User: A single phenylalanine is the only aromatic residue in this mostly helical site on tail completion protein gp17 from Pigmentiphaga litoralis.

The target sequence is: MTIEKDILTTLTAGLGAFVGDRVFVDGAPAGTQTPYVVFTQVGGATFGFLESKAPDKKNGRFQVNAWADTRLAVAPIGRLIEDVLVESPALRATVLTGVSSANNDGVDLHGTQQDFSIWFAS

The starting minibinder is: QPLENARRQYRLFIRMYRRYGRNGEDREAYQEFFYNFAKRLAELLKKELEEESSSDGSGSSRRSSRRLRRLLRRVRRFMSRLRAARKKQ

This is the structural model for those sequences.
């Protein structure tokens, strides 16, 4: 089971009433109905103070975006993403940034962005 | 576990409703958003109840179904309150 599958499962289980099954890795198809959530790993391996055991656990930095038709609609979803990920016993994500607004060039959507640190078995 | 997932989503719904739909300066603008949210949650709960009925048998399953029905009633009550608020005009 990949870390992306675990994140997808966690977000879908927590956000289903808000976004249905519209949680995507790396990008959403063009024309995807709002609201939806996208996440991607944005690199960010830290210097490994645990490198002697690095094969057992890895750290990833994950950027998570929510997209909706209005600023008002997207704000609660962005906050829910944080709650769902941080409160997950399986992921126990750590917040790396505050929630910020995001833009989607070429499309009139309102977004949030927030980065998380997530440890996972390799 | 369907009951645990439903309770989590209901708790999160209430948390967001209190923050944005009840206590914020934009609360009137949020009413449609939270009505649609509650409708989706009610649909999810109804679907979970139908699946629990099909799987039958155990006392655990019966207790879960009772709790899911109670939760569905709470969500439907929220929906009714949100509808009634626009009629106070």
């Amino acid at each position: 089971m990949t870390i992306e599958k675990d994140i997808l499962t966690t977000l879908t289980a927590g956000l289903g009433a808000f976004v249905g099954d519209r949680v995507f890795v790396d990008g959403a198809p063009a024309g995807t109905q709002t609201p939806y959530v996208v996440f991607t790993q944005v690199g960010g391996a830290t210097f490994g103070f645990l490198e002697s055991k690095a094969p057992d656990k890895k750290n990833g930095r994950f950027q998570v975006n929510a997209w909706a038709d209005t600023r008002l609609a997207v704000a609660p979803i962005g906050r829910l993403i944080e709650d769902v990920l941080v409160e997950s016993p399986a992921l126990r994500a750590t917040v790396l940034t505050g929630v910020s607004s995001a833009n989607n060039d070429g499309v009139d959507l309102h977004g949030t962005q927030q980065d998380f640190s997530i440890w996972f078995a390799s | 576990q369907p009951l645990e997932n439903a309770r989590r989503q209901y708790r999160l719904f209430i948390r967001m409703y209190r923050r944005y739909g009840r206590n914020g300066e934009d609360r009137e603008a949020y009413q449609e958003f939270f009505y649609n949210f509650a409708k989706r949650l009610a649909e999810l709960l109804k679907k979970e109840l139908e699946e629990e009925s099909s799987s039958d048998g155990s006392g655990s399953s019966r207790r879960s179904s009772r709790r899911l029905r109670r939760l569905l009633r709470r969500v439907r009550r929220f929906m009714s309150r949100l509808r009634a608020a626009r009629k106070k005009q």

What are the answers based on?

Reply: Every structure and effect here comes from computer prediction, not measurement. Each trial changes one binder residue in the parent sequence, the best design so far.

User: Binder F37, in helix 2, rests against that phenylalanine, target F18, and its neighbor A17. Does F37H strengthen the hold on the target?

Reply: No, predicted binding gets much weaker, with no reliable pose. Histidine is probably too polar for this greasy patch.

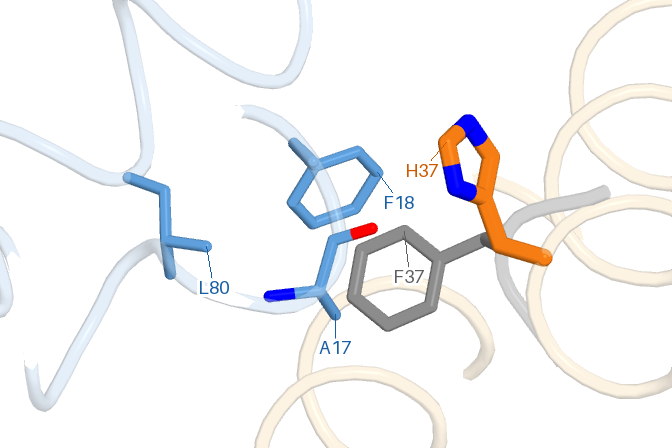
F37H beside target A17, F18 and L80, with the old side chain gray, the new one orange and target residues blue. Each close-up shows one of several predicted models, with close polar atoms joined by dashes; the description keeps to bonds found in a majority of the models.

User: Binder R19, in helix 1, lies near target R79, another positive charge. Is R19S better, worse or the same?

Reply: Much worse in the prediction, which finds no convincing complex. Removing a repulsion sounds helpful, but arginine's long chain may contribute something serine cannot.

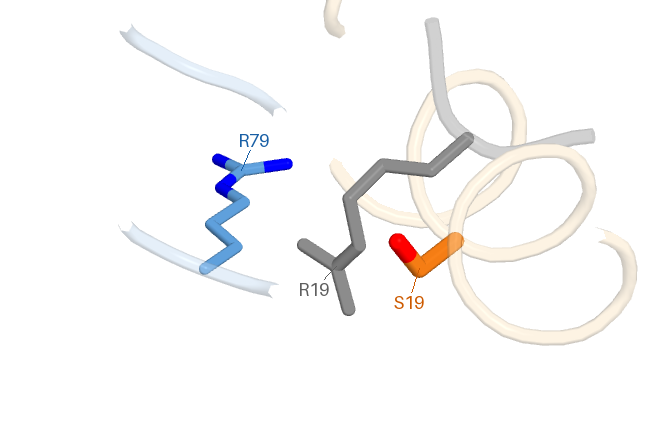
R19S with target R79.

User: Binder R15, in helix 1, forms salt bridges with target D83 and E87. Is R15F likely to be harmful?

Reply: Yes, likely very harmful. The binder no longer docks reliably, presumably because phenylalanine cannot pair with either acid.

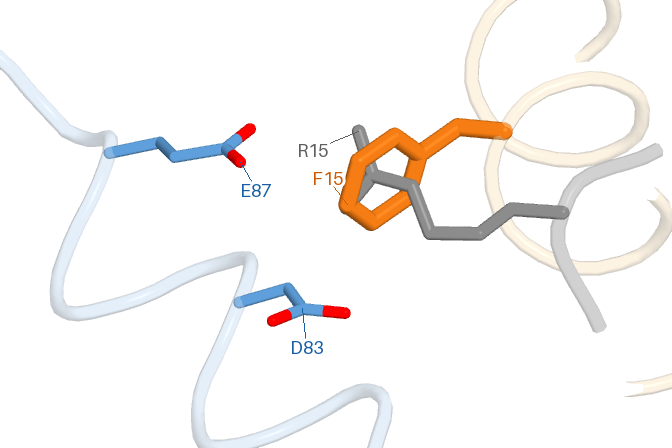
R15F with target D83 and E87.

User: Binder Y20, in helix 1, touches target A75 and P76. Up, down or flat after Y20W?

Reply: Predicted binding is far down, and the placement becomes uncertain. The double ring may be too bulky here.

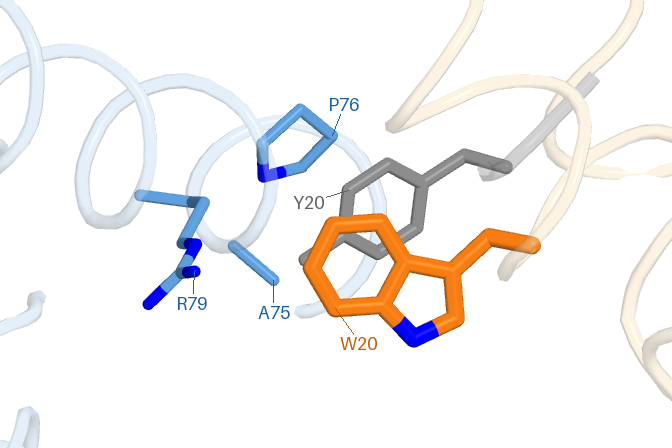
Y20W near target A75, P76 and R79.

User: Does R15Y, replacing the binder's bridges to target D83 and E87, strengthen binding?

Reply: No, modelled binding weakens sharply, with no dependable pose. Tyrosine can donate a hydrogen bond, but the acids seem to need a positive charge.

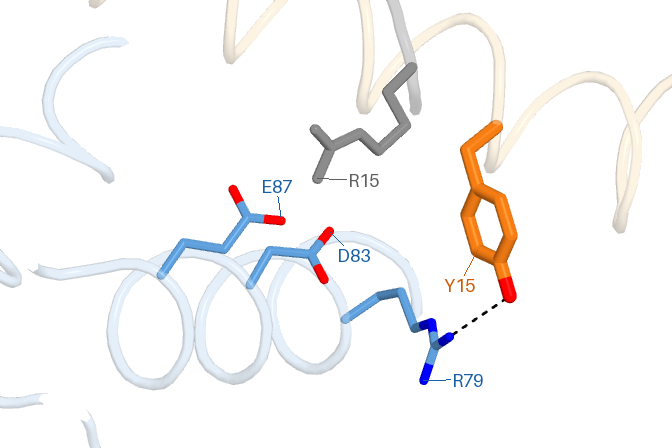
R15Y near target R79, D83 and E87.

User: Binder L12, in helix 1, leans on target L80. How does L12Y compare with the parent sequence?

Reply: Much better, as predicted, so it is carried forward. Y12 contacts target G14, L80 and V84 and hydrogen-bonds to E87. The ring probably covers more nonpolar surface while its hydroxyl reaches the acidic edge. Nearby contacts shift too, with binder M16 gaining target F18.

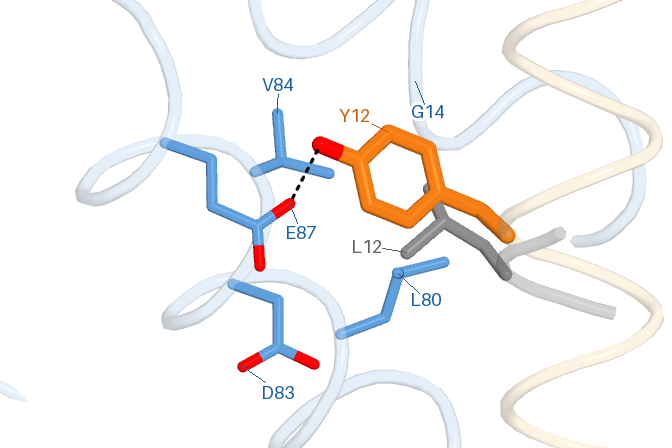
L12Y among target G14, L80, D83, V84 and E87.

User: Binder R19 now packs against target R79 despite their like charges. Is R19D likely to hurt?

Reply: Yes, a large loss is expected. D19 only grazes R79, and binder M16 loses target F18 and R79, although binder Y20 gains a hydrogen bond to R79. Together with serine, this suggests that reach matters more here than charge.

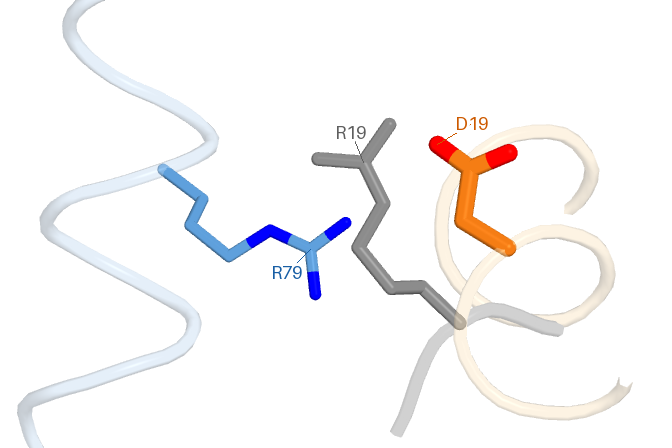
R19D with target R79.

User: Binder N5, in helix 1, just brushes target A13. Which way does binding go after N5G?

Reply: Far down in the model, with no trustworthy pose. So faint a contact doesn't explain that; glycine may destabilize the helix.

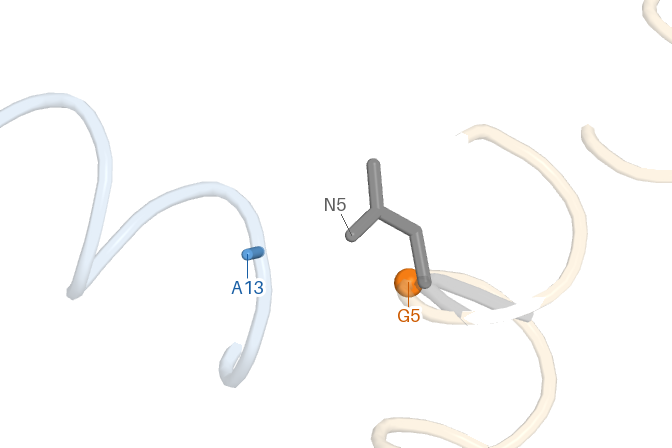
N5G near target A13.

User: Binder M16, in helix 1, nestles among target F18, P76, R79 and L80. Does M16F tighten the grip?

Reply: No, predicted binding is far weaker, and no clear complex forms. A rigid ring probably cannot fit where flexible methionine does.

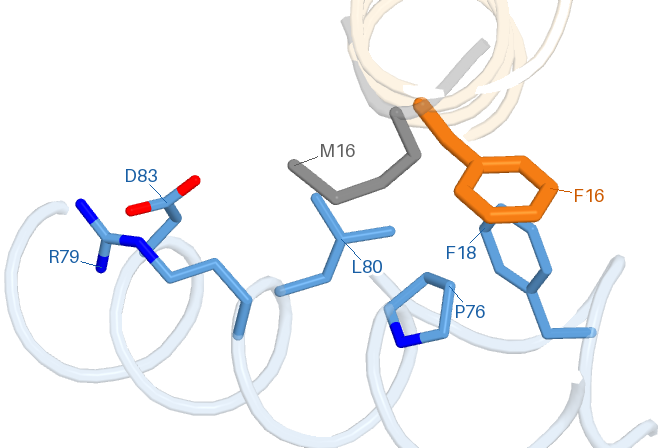
M16F among target F18, P76, R79, L80 and D83.

User: Is M16W, facing those same target residues, better, worse or the same?

Reply: Much worse by prediction, again without a settled pose. Both aromatic results point to limited room.

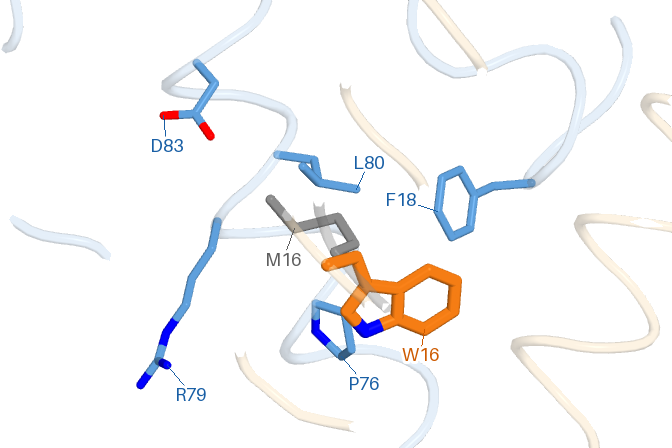
M16W among target F18, P76, R79, L80 and D83.

User: Binder Y20 now touches target A75, P76 and R79. Is Y20L likely to do harm?

Reply: Yes, likely a great deal. L20 scarcely reaches R79, and binder Y30 loses its hydrogen bond to the backbone of target L72. With tryptophan also faring badly, tyrosine's particular shape or its hydroxyl seems to matter.

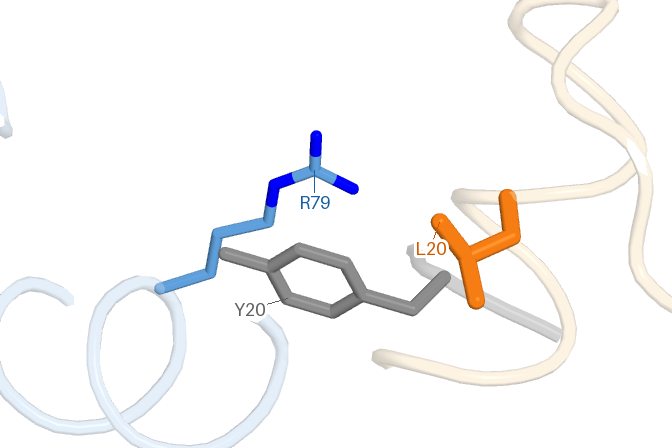
Y20L with target R79.

User: Binder E48, in helix 2, makes no lasting contact with the target. Up, down or flat after E48A?

Reply: Predicted binding is up, and the edit joins the parent sequence. A48 makes no lasting contact either, so the interface doesn't explain the gain. Alanine may simply favor the helix.

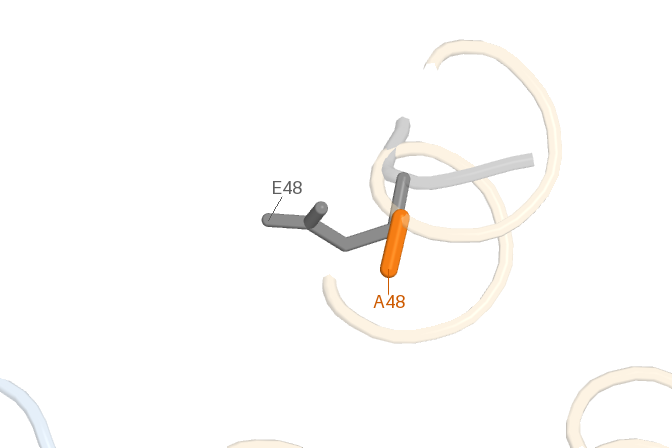
E48A, with no target residue close enough to draw.

User: Binder L41, in helix 2, sits against target A17. Does L41V strengthen binding?

Reply: No, computed binding gets much weaker. V41 hardly meets A17, and binder F34 loses target F18 and P76, although binder F33 picks them up. Valine is shorter and less suited to helices, and either could unsettle the packing.

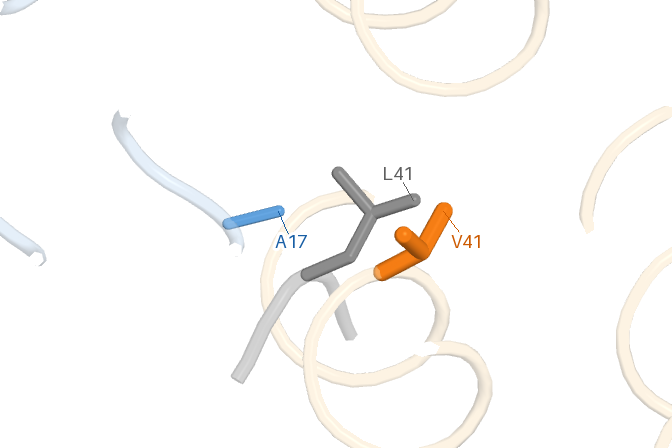
L41V with target A17.

User: Binder F33, in helix 2, covers target L72 and A73. Is F33M better, worse or the same?

Reply: About the same in the prediction, so the parent sequence keeps F33. Methionine makes both contacts, suggesting that nonpolar bulk is enough.

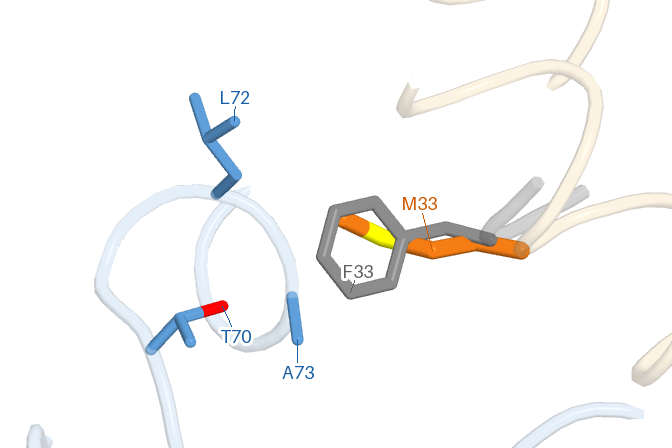
F33M near target T70, L72 and A73.

User: Binder F37 currently rests on target F18. Is F37I likely to be harmful?

Reply: No, likely neutral, and F37 stays. I37 touches both A17 and F18. Set beside histidine, this suggests that hydrophobicity counts for more than a ring.

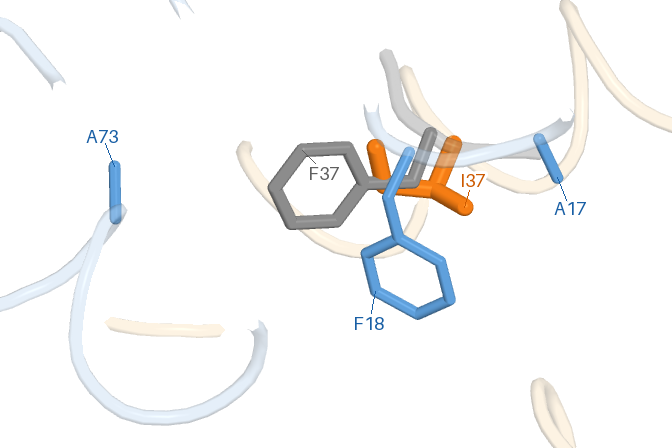
F37I near target A17, F18 and A73.

User: Binder Y30, in helix 2, lies on target L72 and P76 and hydrogen-bonds to the L72 backbone. Up, down or flat after Y30N?

Reply: Predicted binding is far down, with no credible pose. Asparagine is probably too short for that hydrogen bond and too polar to replace the ring's packing.

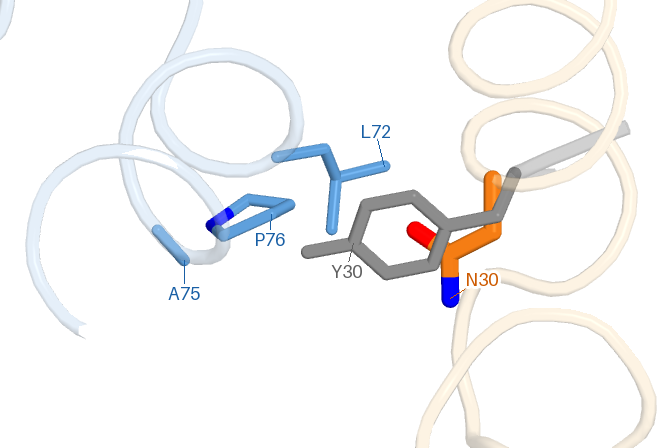
Y30N near target L72, A75 and P76.

User: Which design comes out best overall?

Reply: The one carrying L12Y and E48A, predicted to bind far better than the start, with a confidently modelled interface: QPLENARRQYRYFIRMYRRYGRNGEDREAYQEFFYNFAKRLAELLKKALEEESSSDGSGSSRRSSRRLRRLLRRVRRFMSRLRAARKKQ

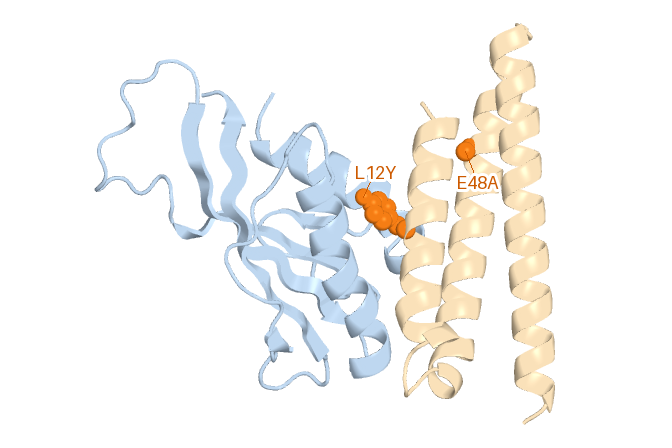
The final complex, with the target pale blue, the binder pale orange and the changed side chains as orange spheres.

User: What does this target want from a binder?

Reply: The predictions favor two helices covering the nonpolar surface around target F18, P76 and L80, with polar partners at its edge. On binder helix 1, they favor Y12 reaching target V84 and E87, positive R15 against target D83 and E87, flexible M16 in the center, and long R19 with Y20 beside target R79.

On binder helix 2, they favor Y30 for the backbone of target L72, L41 against target A17, and sizable nonpolar side chains at 33 and 37, where methionine and isoleucine respectively do about as well as phenylalanine. Away from the interface, alanine is preferred to glutamate at 48.

They argue against aromatics at binder positions 15 and 16, shorter side chains at 19, 30 and 41, tryptophan or leucine at 20, histidine at 37 and glycine at 5.